Q: The target is PTS sugar transporter subunit IIA from Erysipelotrichaceae.

Target sequence: MFRSLLRLILWTKWFGKYIREAYMIRKDLIFTDCDLKSKDEVLNLCFDQLEKLNLINDREAFAEEIRKREETMPTAVGFGVAIPHGRCAAVSEAFIVFVRLKHGIVWDERQKDLPDMIFMIGVPESKEAGNLHLRILSQISRNLIHDDFREALRKADQEQAFELLNEIDQSIEGEE

Starting minibinder: MKTRKEVTEEIIEKHREDLEKMKDPEIAKMYAKLNKLLYEAFIEIKDNLTDEEFEKLKKELESLLDQIEEKAKAEN

Predicted complex (target, then binder):
Amino acid sequence: MFRSLLRLILWTKWFGKYIREAYMIRKDLIFTDCDLKSKDEVLNLCFDQLEKLNLINDREAFAEEIRKREETMPTAVGFGVAIPHGRCAAVSEAFIVFVRLKHGIVWDERQKDLPDMIFMIGVPESKEAGNLHLRILSQISRNLIHDDFREALRKADQEQAFELLNEIDQSIEGEE
Amino acid sequence: MKTRKEVTEEIIEKHREDLEKMKDPEIAKMYAKLNKLLYEAFIEIKDNLTDEEFEKLKKELESLLDQIEEKAKAEN
Repeated sequence: MFRSLLRLILWTKWFGKYIREAYMIRKDLIFTDCDLKSKDEVLNLCFDQLEKLNLINDREAFAEEIRKREETMPTAVGFGVAIPHGRCAAVSEAFIVFVRLKHGIVWDERQKDLPDMIFMIGVPESKEAGNLHLRILSQISRNLIHDDFREALRKADQEQAFELLNEIDQSIEGEE
Repeated sequence: MKTRKEVTEEIIEKHREDLEKMKDPEIAKMYAKLNKLLYEAFIEIKDNLTDEEFEKLKKELESLLDQIEEKAKAEN
């Protein structure tokens, strides 16, 4: 009886996790302990994987959107975090890519911060996706201002990072 | 009469002003940068909305920024 209730609770949580894996947070978009040395290498890692997974269908168009937004307002937000993002017709489905580097890198030469955790966000170009873009940025922002969340991501392996980031995805969907 | 851009800017500026009183200047700087990212995302879609849709998203933006401000204050 007691064991049956625990198993039901565990199975419900496990099943929900697998269903949600088809959304924005995916293990194949989580890269830990990368030894990349530049912003361009980080962006190209992301673009390579996004093309491979058919999440973008025009790499140059999406790369240009990321570059334009970065020029308008650099996305290094402090505490070793950068959030390159874009809303673009080249994006097939909304995504979040997480990259953790072994060493902080220059993201914007005018800033002293050296990001070692990068969140790349992409959303399709539609009115509904514009709202989603704002909600993703808000949910990530709500977590990133907490020291314990940032430190947990710095210590996490890929599976642990997936679990931490999947909680953000659940919050976005629960609000709909 | 205020434009949708002006209304949005006032909301974000009010939250930035409150944040400037925070004890930890590095958290305040991060919050200010995050607010600018949220503003950019909202401005991108504001002119394609009905008045009803704009009011709904305005309230959502106000709620999201309040939540960020609360979390920033809790860290200090």

A: All structures and binding effects described here are computed predictions, not experimental measurements.

Q: With the starting design as the reference, what does L38T/E44W do in the first trial?

A: It is predicted to diminish binding sharply. In the reference, binder Leu38 rests against target Leu134, Leu137 and Ser138, while binder Glu44 forms salt bridges with target Arg69 and Arg87. The variant cannot be placed reliably, but giving up both a hydrophobic side chain and a paired charge is a plausible cause.

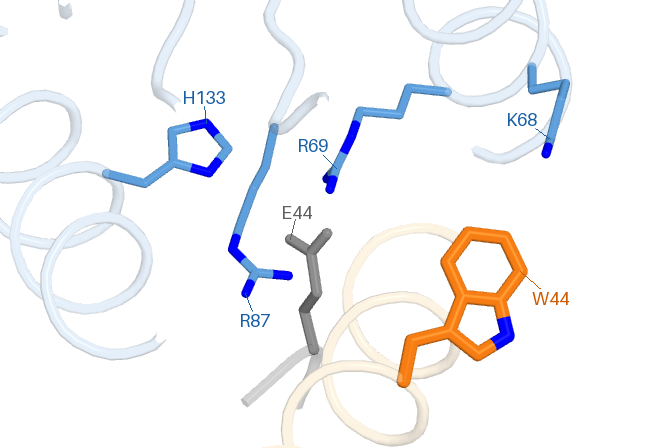
E44W overlaid on the reference pose, with the old side chain gray, the new one orange, and target residues including Arg69 and Arg87 blue. In every panel, a dashed line is a polar contact in that particular model; the description keeps to bonds found in a majority of the models.

Q: What about E26V/L34V?

A: The calculation disfavors it. On binder helix 2, Glu26 meets target Phe79, and Leu34 meets target Val77 and Ser141. The new contacts are uncertain, though valine's shorter reach and weaker preference for helices may matter.

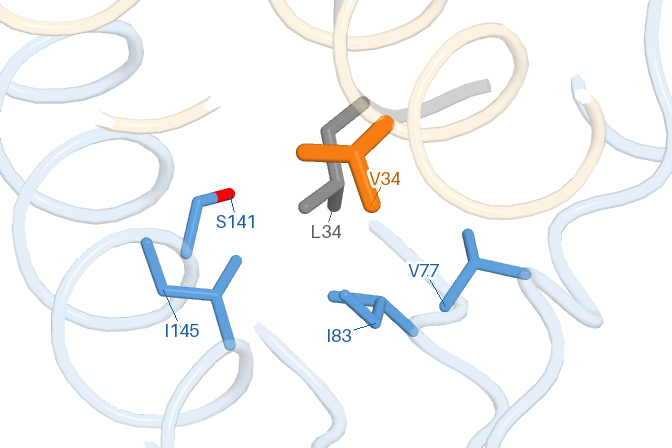
L34V beside target Val77, Ile83, Ser141 and Ile145.

Q: How does E26M/E53Y fare?

A: It is predicted to be harmful. Binder Glu26, which lies against target Phe79, is replaced along with Glu53 of helix 3, which only grazes target Lys127. With no dependable pose for the variant, the cause is unclear.

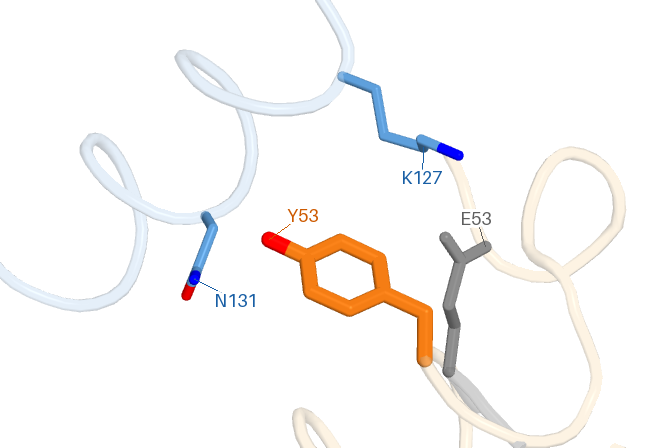
E53Y overlaid on the reference pose, near target Lys127 and Asn131.

Q: And L34P/E53R?

A: This pair is strongly disfavored by the calculation, and its binding geometry is unresolved. Proline lacks the backbone hydrogen that helical bonding needs, so it may distort binder helix 2 where Leu34 meets target Val77 and Ser141. The arginine's share cannot be separated.

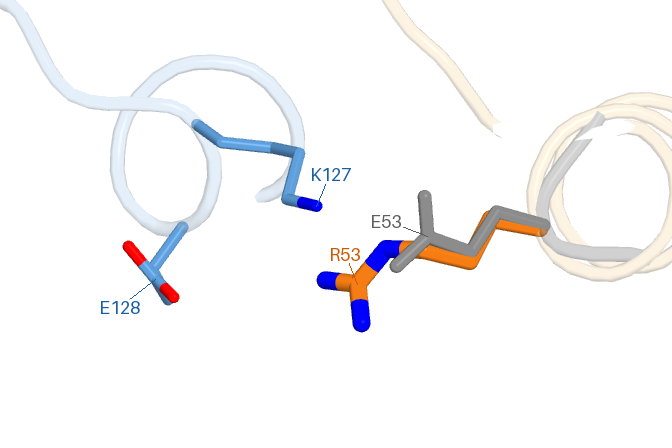
E53R overlaid on the reference pose, near target Lys127 and Glu128.

Q: What happens with L34F/L38P?

A: Predicted binding diminishes greatly. The binder loses two leucines that together cover target Val77, Leu134, Leu137, Ser138 and Ser141. No trustworthy pose emerges; a helix disrupted by proline or crowding by phenylalanine could be responsible.

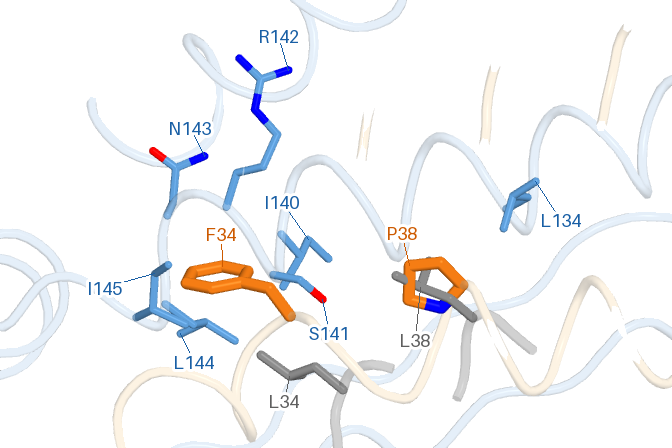
L34F/L38P overlaid on the reference pose, near target Leu134, Ser141 and Ile145.

Q: What comes of E44T/Q67Y?

A: The modelled interface deteriorates. Binder Tyr67 trades glutamine's hydrogen bond to target Arg142 for one to His146, and also reaches target Ile145. Binder Thr44, however, cannot keep the salt bridges to target Arg69 and Arg87, and binder Glu40 leaves target Met73. These losses may outweigh the gains.

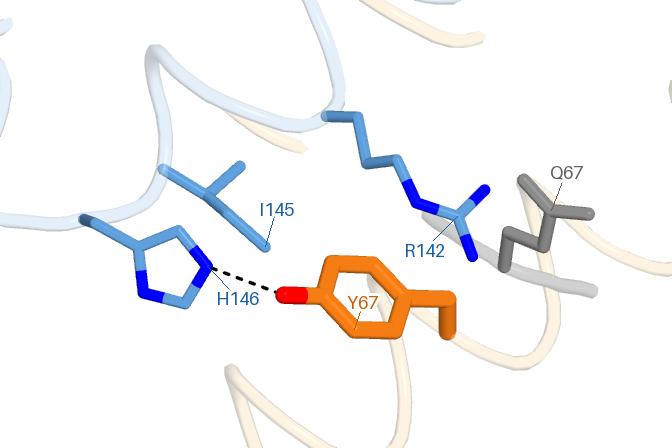
Q67Y with target Arg142, Ile145 and His146.

Q: How about E26I/K71M?

A: It is predicted to diminish binding. Binder Glu26 and Lys71 lean on target Phe79 and Ile145, respectively. Hydrophobic replacements might seem to suit those partners, but the variant's placement is too uncertain to explain the result.

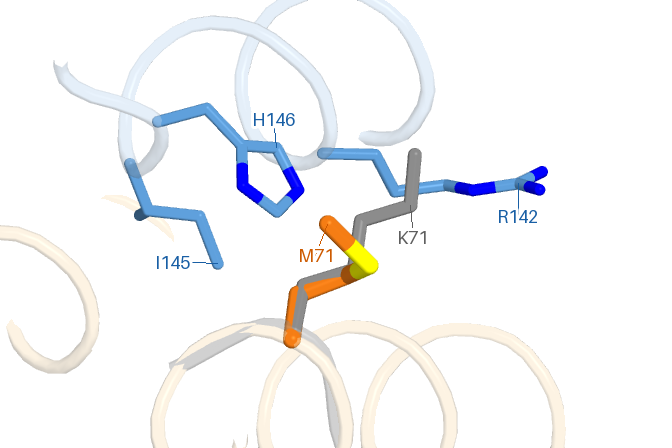
K71M overlaid on the reference pose, near target Arg142, Ile145 and His146.

Q: And K33V/K71Q?

A: This is predicted to be harmless but no better, so the starting design remains the reference. Binder Val33 still touches target Val77, and binder Gln71 still touches target Ile145, suggesting that neither contact needs lysine's charge. Elsewhere, polar contacts appear while some packing disappears.

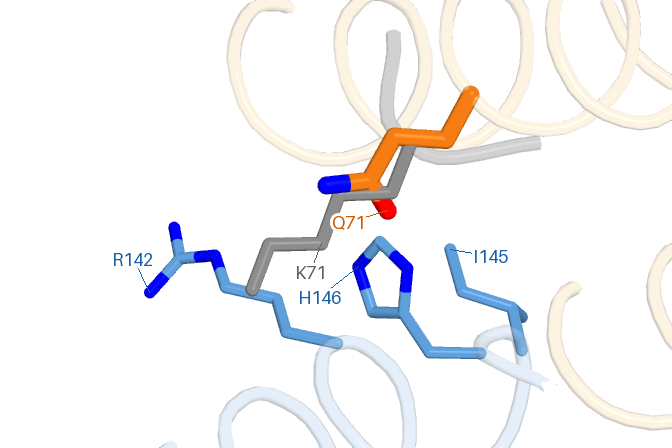
K71Q with target Arg142, Ile145 and His146.

Q: What does Y31I/E60S do?

A: It is predicted to boost binding and becomes the reference. Binder Tyr31 has no consistent partner, whereas Ile31 sits against target Ile145, as binder Ile27 now does too. Binder Ser60 gives up glutamate's salt bridge to target Arg135. The added hydrophobic packing may more than repay that loss, though neither mutation is tested alone.

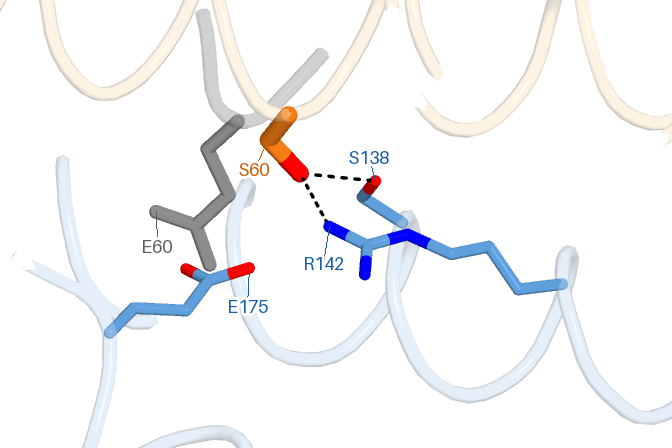
E60S, with the earlier binder overlaid on the new pose, near target Ser138, Arg142 and Glu175.

Q: How does I27L/L64W compare with that reference?

A: The modelled interface improves, and both mutations carry forward. Binder Leu27 retains contact with target Phe79 and Ile145. On helix 3, Trp64 keeps leucine's contacts with target Ser141 and Arg142 and extends to Ile145, while binder Ser63 gains a hydrogen bond to Arg142. Fuller coverage of this patch may explain the gain.

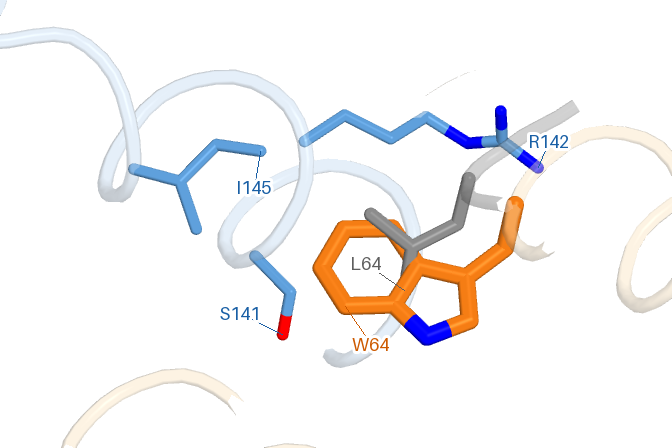
L64W with target Ser141, Arg142 and Ile145.

Q: What about A41I/S63V?

A: The calculation is indifferent, and the reference stays. Binder Ala41 touches only target Leu134, while isoleucine also reaches His85, His133 and Leu137. Binder Val63 loses serine's hydrogen bond to target Arg142, so the effects may cancel.

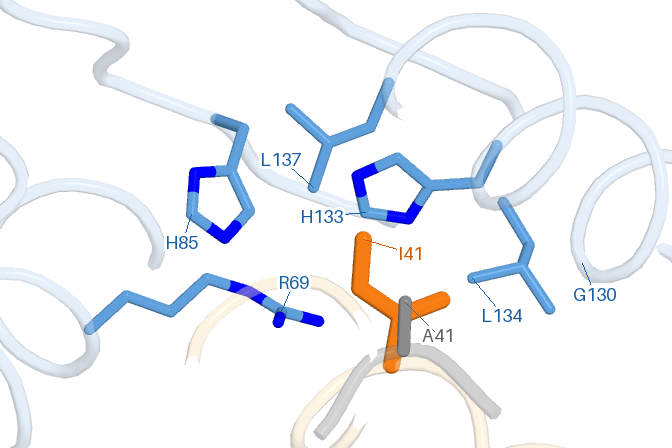
A41I among target His85, His133, Leu134 and Leu137.

Q: And the trial with L27Y/L61P?

A: It is predicted to be harmful. Binder Tyr27 keeps leucine's partners and adds a hydrogen bond to the backbone of target Ile145. Binder position 61, previously without a stable contact, meets target Trp11 and Trp14. But the pose moves, separating binder Met30 from target Leu144 and binder Leu38 from target Leu134, perhaps because proline strains helix 3.

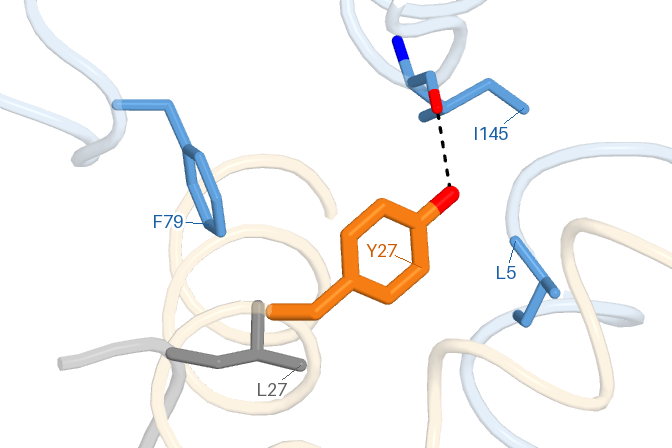
L27Y with target Leu5, Phe79 and Ile145.

Q: What is the effect of E26R/I45V?

A: Predicted binding is essentially unchanged, and neither mutation is kept. Binder position 26 stays against target Phe79 despite the reversed charge, while shortening binder Ile45 moves its contact from target Asn131 to Gly130.

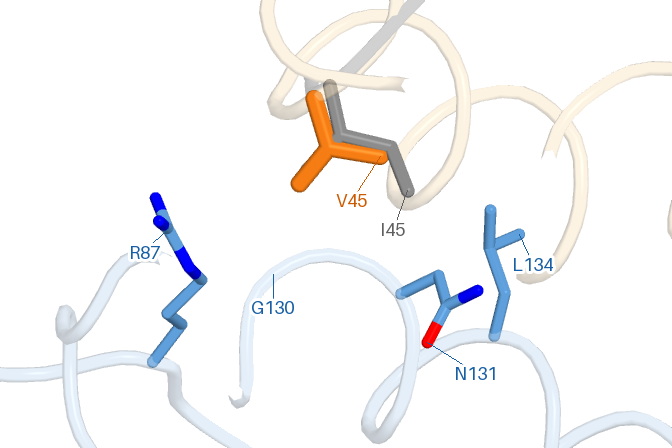
I45V near target Gly130, Asn131 and Leu134.

Q: How does R4S/I31F fare?

A: It is predicted to boost binding greatly, making it the new reference. Unlike Arg4, which has no steady partner, binder Ser4 hydrogen-bonds to target Asn131, and binder Phe31 keeps the contact with target Ile145. The pose changes so that helix 1 engages: binder Val7 meets target Asn131 and Arg135, and binder Ile11 meets target Leu134, while binder Ala41, Ile45 and Leu57 lose contacts in that region. This rearrangement probably underlies the gain, but either mutation could drive it.

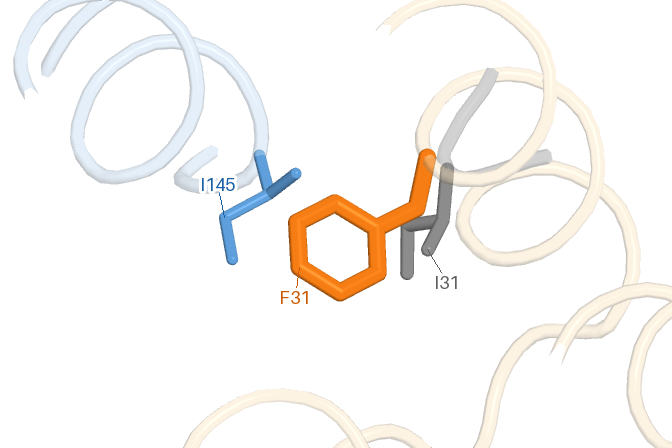
I31F beside target Ile145.

Q: What happens with E26D/L38V?

A: The modelled interface holds about level, so the reference stands. Binder Asp26 still touches target Phe79. Binder Val38 keeps target Leu137 but loses Leu134 and Ser138; binder Val7 now reaches Leu134, possibly compensating.

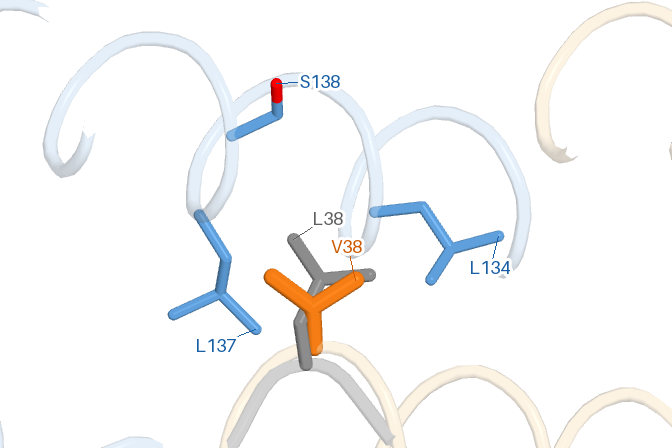
L38V with target Leu134, Leu137 and Ser138.

Q: And K14E/L27I?

A: It is neither favored nor disfavored by the calculation, and is not carried forward. Binder Glu14 turns a like-charge pairing with target Arg142 into a salt bridge, while binder Ile27 still meets target Phe79 and Ile145. The contacts do not explain why the better charge match brings no gain.

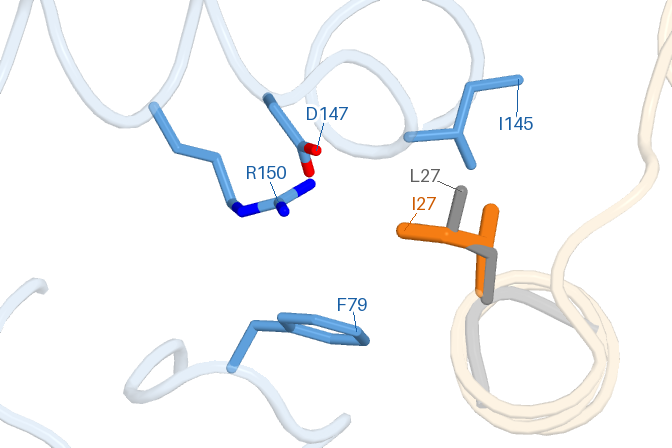
L27I near target Phe79, Ile145, Asp147 and Arg150.

Q: Which design ranks best overall?

A: The one carrying R4S/I27L/Y31F/E60S/L64W, which is predicted to bind far better than the start.

Its sequence: MKTSKEVTEEIIEKHREDLEKMKDPELAKMFAKLNKLLYEAFIEIKDNLTDEEFEKLKKSLESWLDQIEEKAKAEN

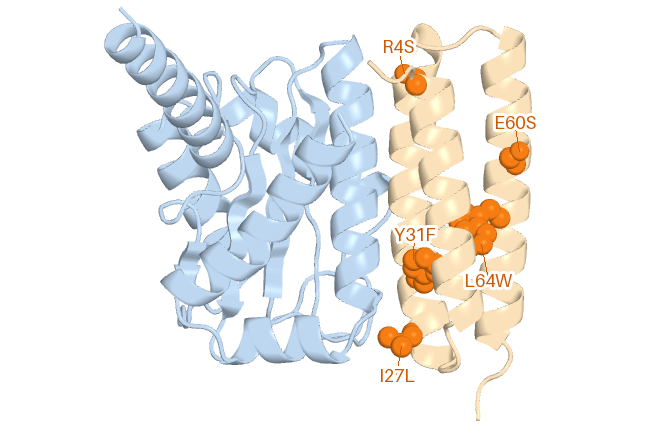
The whole complex, with the target pale blue, the binder pale orange, and side chains that differ from the start as orange spheres.

Q: What does this target want from a binder?

A: The predictions favor a hydrophobic face on binder helix 2. There, Leu27, Met30 and Leu34 cover the patch formed by target Val77, Phe79, Leu144 and Ile145, while binder Leu37 meets target Met73 and His85, and binder Leu38 meets target Leu134 and Leu137. Every favored pair includes a hydrophobic side chain against target Ile145, from binder position 27, 31 or 64, although paired mutations leave individual credit uncertain.

They also favor a pose that engages binder helix 1, with small, polar Ser4 at target Asn131 and nonpolar binder Val7 and Ile11 alongside. An acidic residue at binder position 44, facing target Arg69 and Arg87, appears worth keeping, whereas the salt bridge from binder position 60 seems dispensable.

The clearest thing to avoid is proline within the binder's helices, since every variant containing one there is disfavored. Extra contacts or a new salt bridge do not by themselves guarantee stronger predicted binding.